# Side-chain choices in a nanobody against ribonuclease VapC

The site on ribonuclease VapC posed a problem of mixed chemistry. Its helices and loops set leucines and aromatic rings, which favor burial, beside carboxylates, which are costly to remove from water. A nanobody had to accommodate both.

Target sequence: MSVLFVLDASVTLAWCFEDEANAHALDILERLEEGEAVAPALWVLEVGNALLGAERRGRLTQAESTYFLELLRRLPIRIEETPHPRSWGEILSLARNHRLSTYGATYLDLAMRLGVPLATLDDALREAAVQCRVATL

Starting nanobody: EVQLVESGGGVVQPGGSLRLSCAASGFSISRYWMYWYRQAAGIERELIASIVDDFLLRYVDSVKGRFTISRDNSENTMYLQMNSLRAEDTGLYYCAANKAAPPGPNSYWGQGTLVTVSS

The predicted pose of the binder on its target:
Amino acid sequence: MSVLFVLDASVTLAWCFEDEANAHALDILERLEEGEAVAPALWVLEVGNALLGAERRGRLTQAESTYFLELLRRLPIRIEETPHPRSWGEILSLARNHRLSTYGATYLDLAMRLGVPLATLDDALREAAVQCRVATL
Amino acid sequence: EVQLVESGGGVVQPGGSLRLSCAASGFSISRYWMYWYRQAAGIERELIASIVDDFLLRYVDSVKGRFTISRDNSENTMYLQMNSLRAEDTGLYYCAANKAAPPGPNSYWGQGTLVTVSS
């Protein structure tokens, strides 16, 4: 299976929430017809937390969250573990150098290691990717 | 103005077929998550099929293999081909559209088209 890009939570959440929806995120979804995306294990937690927060604010029901999670399970998204030493080593350094959170740096680091584009709607992460010569979607 | 208009409902014998249409205006269906729901008397609407791209199609178990959702972006119309119809398929069929994957309270809805399966 060909790895097409690293998938950021921002793109994923744009598929879920009406006020974050955009044509670019849908274009990224359509690319998954031809191959797979990769996301770090952190992505699972970020998506779950955003859904839980939306439920608590009355923006989604639990049934709607369940619908969305079932959709994600059918998409060709591979989860990659981030080893503990890397999180406090290379990823922390990358975050410092480019003014990212370690969460954002985790995605950028993965794209650099795999040599594939980074799909993100986050401007700071996109700017950091450009500085690191990582193509963005 | 945004509108969804269903058509193609009618009366059919068990085992028969119908093709429903959902014509959209005011937005492009190619950029929306599109849904078919049905509602039998006295029951909540149930989601039965959805489409966002030709590769990401979903059906509930009760219609898998019998119903096919499709769209024609050039006609801005979504379809539901219903084959091997059963009495339990009787109900009011609605189309819906939303910018996001879960159908939420801000979805656009059609008025519905009635399907009756009886002999």

At the outset, the binder's CDR1 paired R31 with target D27 and E30, its CDR2 laid F55 and L56 against target leucines, and its CDR3 ran along target W15 to E18. Each mutant of the binder was compared with the parent, the best design up to that point. All structures, and all gains, losses and ties in binding, were computed rather than measured.

1. D53G yielded a binder predicted to grip the target more firmly than the parent. In CDR2, the aspartate had lain against target E30 and near E33, so its removal probably relieved charge repulsion. Glycine only grazed E30, while binder W33 gained contact with target W15, and binder V52 with target L29. This mutant became the parent.

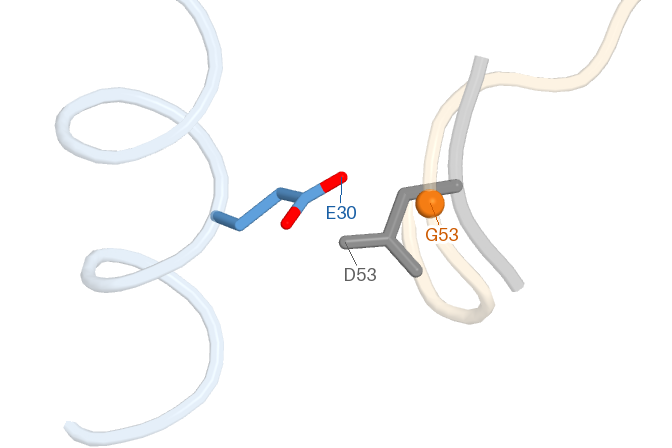
D53G is shown beside target E30, with the old side chain gray, the new one orange and target residues blue. Here and below, any dashes link polar atoms that lie close in one sampled model; a bond that most other predictions lack is treated as absent in the text.

2. The A101Y/P103L variant was predicted to bind far less tightly than the parent and was discarded. In CDR3, A101 had shared a backbone hydrogen bond with target W15 and rested on F68, whereas P103 hardly reached target E64. The mutant could not be placed reliably on the target, so its contacts offered no explanation, and neither mutation could be blamed individually.

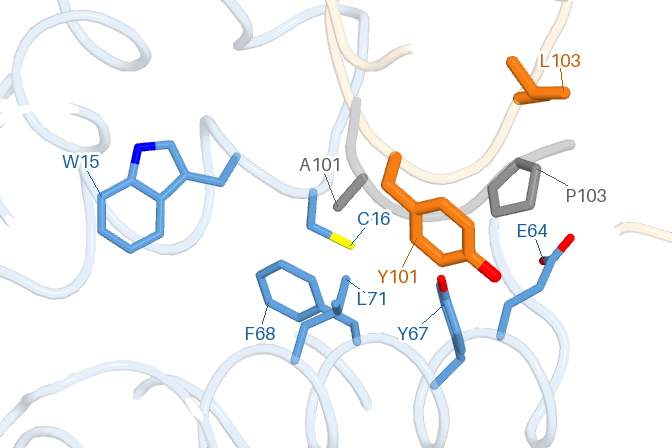
A101Y/P103L is shown with target W15, C16, E64, Y67, F68 and L71.

3. With P102I, the computed affinity rose. The CDR3 proline had touched target C16 and E64. Isoleucine lay against target L60, E64 and Y67 and formed a backbone hydrogen bond with C16. Unlike proline, it has an amide hydrogen to donate, and this, with its branched nonpolar side chain, plausibly explained the gain. P102I was carried forward.

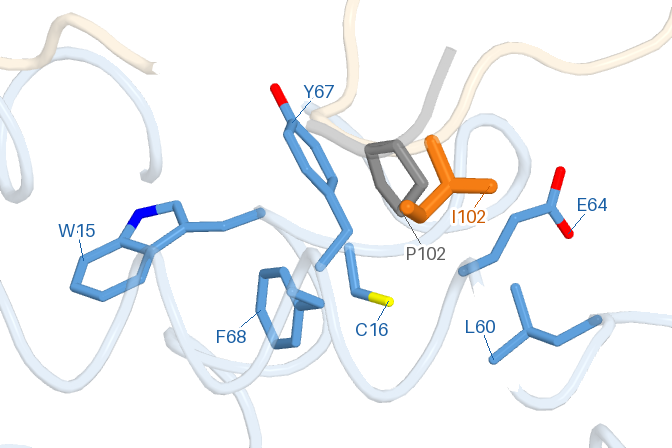
P102I is shown with target W15, C16, L60, E64, Y67 and F68.

4. For V52R/K99V, the predicted verdict was an impaired binder. In CDR2, R52 still touched target L29 and added a salt bridge to E30, while V99 in CDR3 met target E18 and A21. However, binder W33 lost target L29, and binder L56 and R58 lost target L71. The lost packing may have outweighed the new contacts, and the parent was retained.

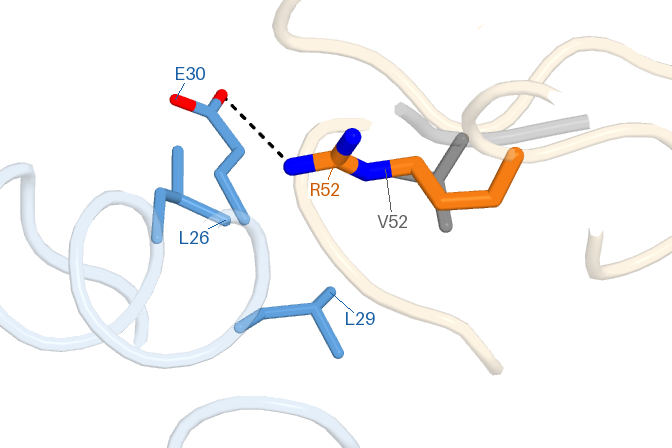
V52R is shown with target L26, L29 and E30.

5. With R58Y/P105R, modelled binding improved. In CDR2, tyrosine kept the arginine's packing against target Y67 and E70 but gave up the E70 salt bridge and the L71 contact. In CDR3, R105 made a backbone hydrogen bond to target E18, which proline had only brushed, while binder N106 lost one of its bonds to that residue. The credit could not be divided, and both mutations entered the parent.

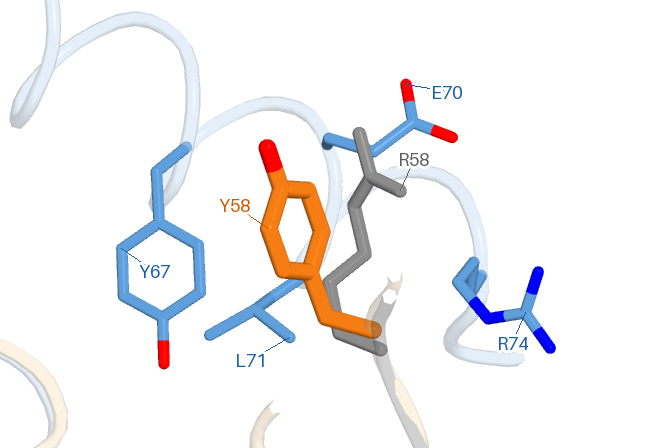
R58Y is shown with target Y67, E70, L71 and R74.

6. For F55L, predicted binding was down. The CDR2 phenylalanine had spanned target E30, L32, E33 and L75, but leucine reached only the two leucines. The broad ring probably covered this surface better, and a new backbone hydrogen bond from binder D54 to target E33 did not compensate. F55 stayed.

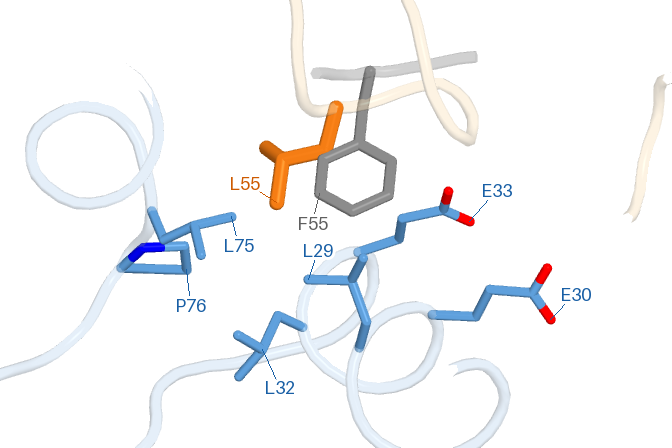
F55L is shown with target L29, E30, L32, E33, L75 and P76.

7. L56F yielded a binder expected to hold the target less firmly than the parent. The CDR2 leucine had sat against target L71 and L75. Phenylalanine instead met target L29, L32, E33, L75 and P76, while binder F55 lost its contacts with target E30, L32 and L75. The new ring apparently displaced its neighbor, and L56 was kept.

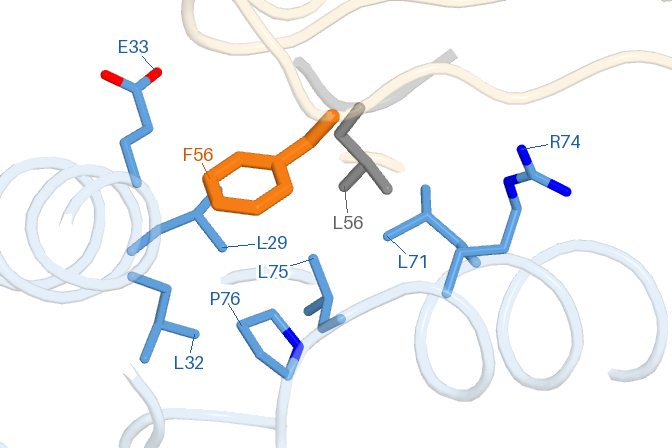
L56F is shown with target L29, L32, E33, L71, R74, L75 and P76.

8. The W33V variant was computed to bind less tightly than the parent and was set aside. The CDR1 tryptophan had rested on target W15 and L29, whereas valine made no lasting contact. Binder R31 also lost its interactions with target A23, L26 and D27, suggesting that the large ring helped position the loop.

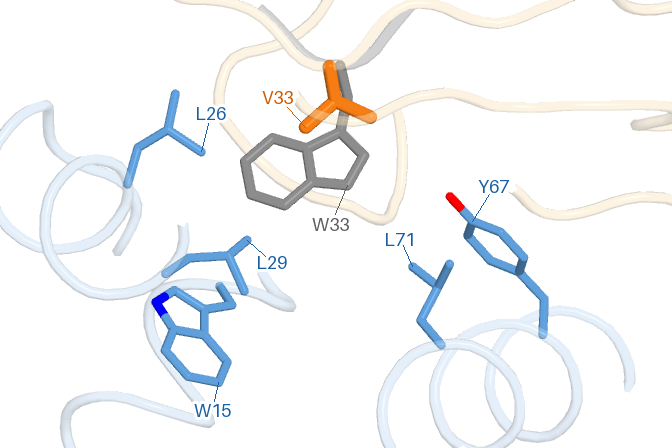
W33V is shown with target W15, L26, L29, Y67 and L71.

9. With A100Y/N106H, the predicted affinity fell. In CDR3, Y100 added target C16 to alanine's contacts with F17 and E18, but H106 lost asparagine's hold on E18. Hydrogen bonds from binder N98 to target E18 and from binder I102 to target C16 also disappeared. Either mutation might have unseated the loop, and neither was adopted.

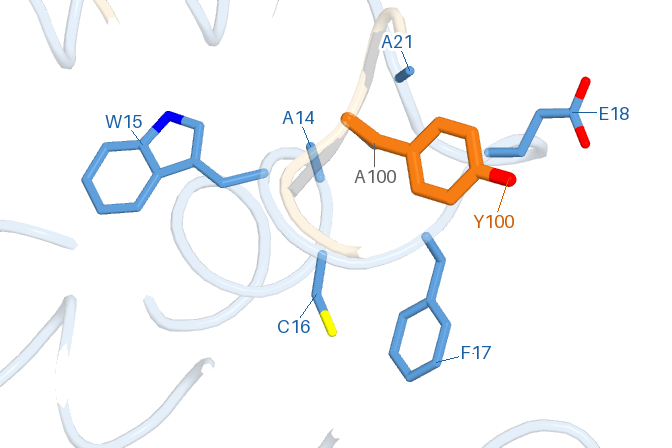
A100Y is shown with target A14, W15, C16, F17, E18 and A21.

10. The computed verdict on A100G/I102P was a weaker binder, so the parent stood. In CDR3, glycine gave up alanine's packing against target F17 and E18. Proline lost the backbone bond to target C16 and the contacts with L60 and Y67. Mutant 3 pointed to proline as a likely cause, but glycine's share remained unknown.

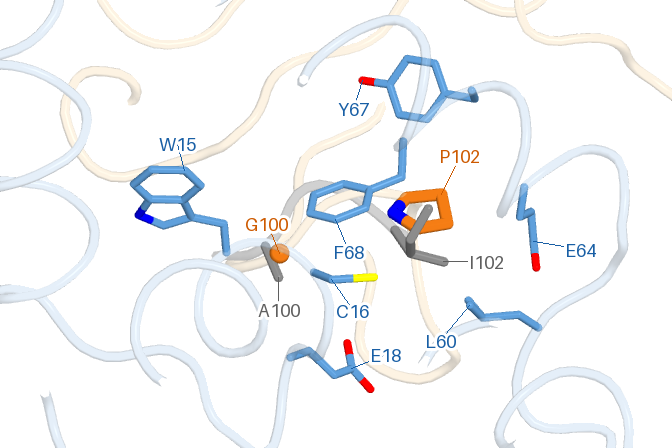
A100G/I102P is shown with target W15, C16, E18, L60, E64, Y67 and F68.

11. With V52A/I102P, modelled binding suffered. Alanine scarcely reached target L29, on which V52 had rested. Proline touched target C16, L60, E64 and F68, yet again lacked the C16 backbone bond and the Y67 contact. These recurring losses implicated proline, although the smaller side chain at binder position 52 may have contributed. Neither mutation was kept.

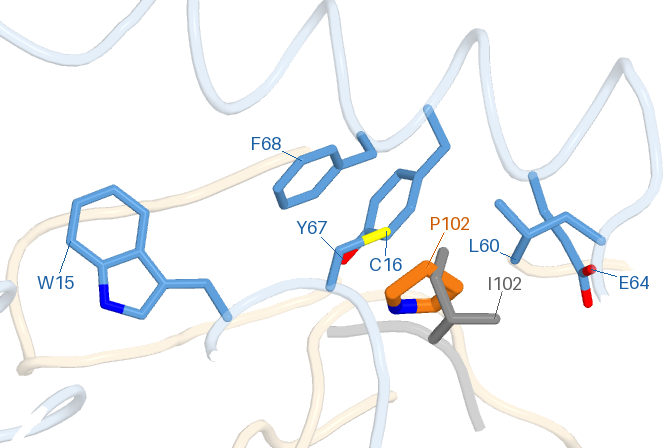
I102P is shown with target W15, C16, L60, E64, Y67 and F68.

12. For S50F, predicted binding was sharply down. The CDR2 serine had both touched and hydrogen-bonded to target Y67. Phenylalanine met Y67 and L71 without that bond, and binder Y58 shifted from target Y67 and E70 to R74. The position seemed to suit a small polar group that left room for its neighbor, and S50 remained.

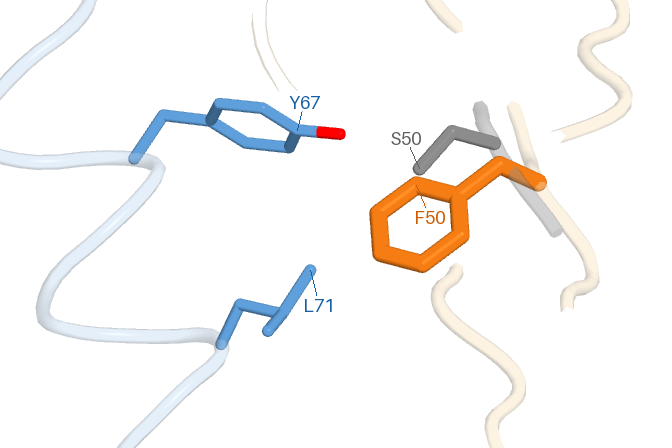
S50F is shown with target Y67 and L71.

13. Y58K yielded a binder predicted to grip far less firmly than the parent. Like the CDR2 tyrosine, lysine lay against target Y67 and E70, and it even added a salt bridge to E70, so the contacts did not explain the loss. A rigid ring may suit this surface better than a flexible cation, which would also fit mutant 5. Y58 was retained.

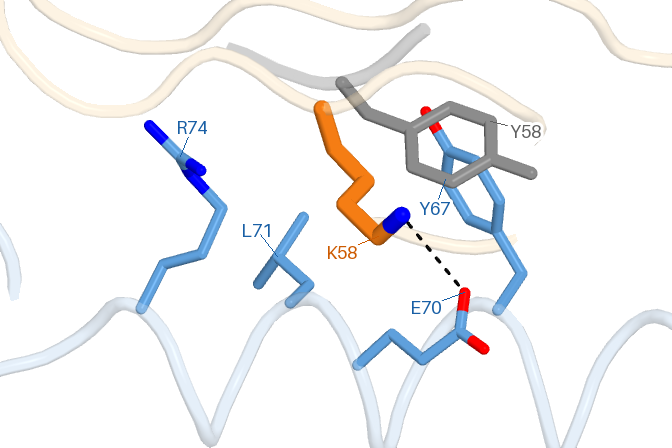
Y58K is shown with target Y67, E70, L71 and R74.

14. The W33F/N106G variant was expected to bind about as tightly as the parent, which stayed in place. In CDR1, F33 only skimmed target W15, L29 and L71, while G106 in CDR3 lost asparagine's packing against target E18 but kept the backbone bond. Unlike valine, phenylalanine left binder R31's contacts intact, so an aromatic ring at position 33 may suffice, unless the two mutations offset each other.

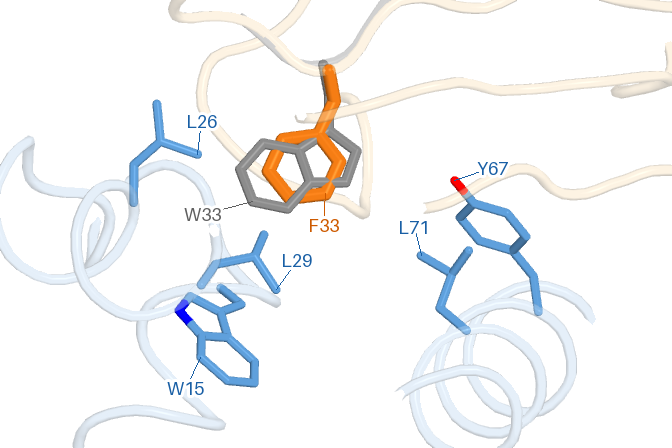
W33F is shown with target W15, L26, L29, Y67 and L71.

15. With L56P, the computed affinity fell steeply. Proline abandoned leucine's contacts with target L71 and L75 and merely grazed R74. Nearby, binder L57 took up target L71, and binder F55 exchanged target E30 for P76. Proline probably both removed nonpolar packing and distorted CDR2, and the mutation was dropped.

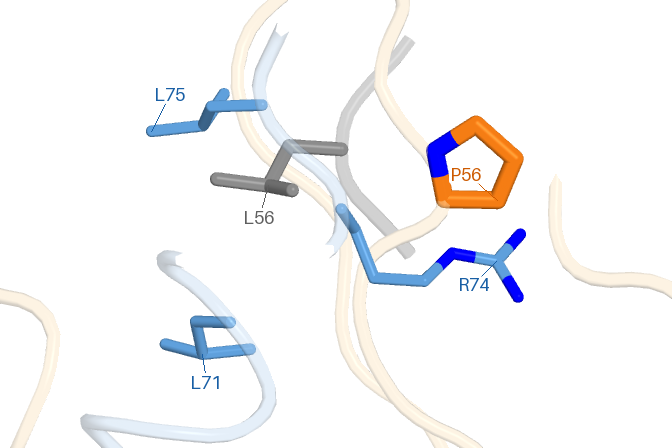
L56P is shown with target L71, R74 and L75.

The best design overall was mutant 5, which carried D53G/R58Y/P102I/P105R. It was predicted to bind far better than the starting nanobody, and its interface was modelled with confidence.

Final sequence: EVQLVESGGGVVQPGGSLRLSCAASGFSISRYWMYWYRQAAGIERELIASIVGDFLLYYVDSVKGRFTISRDNSENTMYLQMNSLRAEDTGLYYCAANKAAIPGRNSYWGQGTLVTVSS

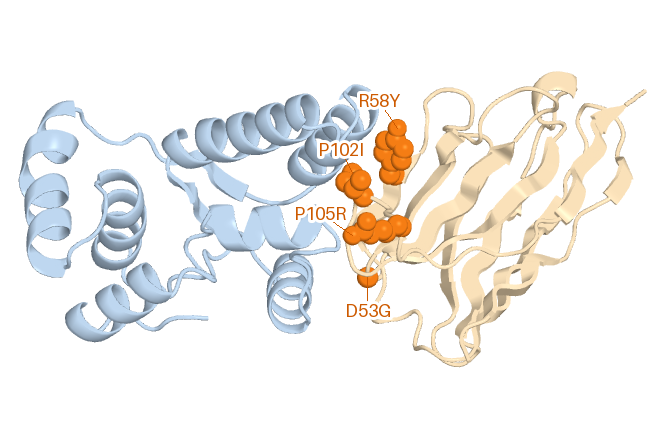
The final complex is shown with the target pale blue, the binder pale orange and side chains that differ from the start as orange spheres.

The predictions favored a binder with closely fitted nonpolar side chains: an aromatic residue at position 33 near target W15 and L29, valine at 52 against L29, phenylalanine at 55 over L32 and L75, and leucine at 56 against L71 and L75. Around target Y67, they favored serine at binder position 50, tyrosine at 58 and isoleucine at 102. Polar contacts completed the modelled interface. Binder R31 paired with target D27 and E30, the backbone at binder 101 and 102 bonded to target W15 and C16, and binder N98, R105 and N106 engaged target E18.

The predictions disfavored, on the binder, an aspartate at 53 beside the target's glutamates, proline at 56 or 102, phenylalanine's bulk at 50 or 56, and loss of the rings at 33, 55 or 58. Mutants that added a salt bridge at 52 or 58 were predicted to bind more weakly, so opposite charge alone was a poor guide on this acidic surface.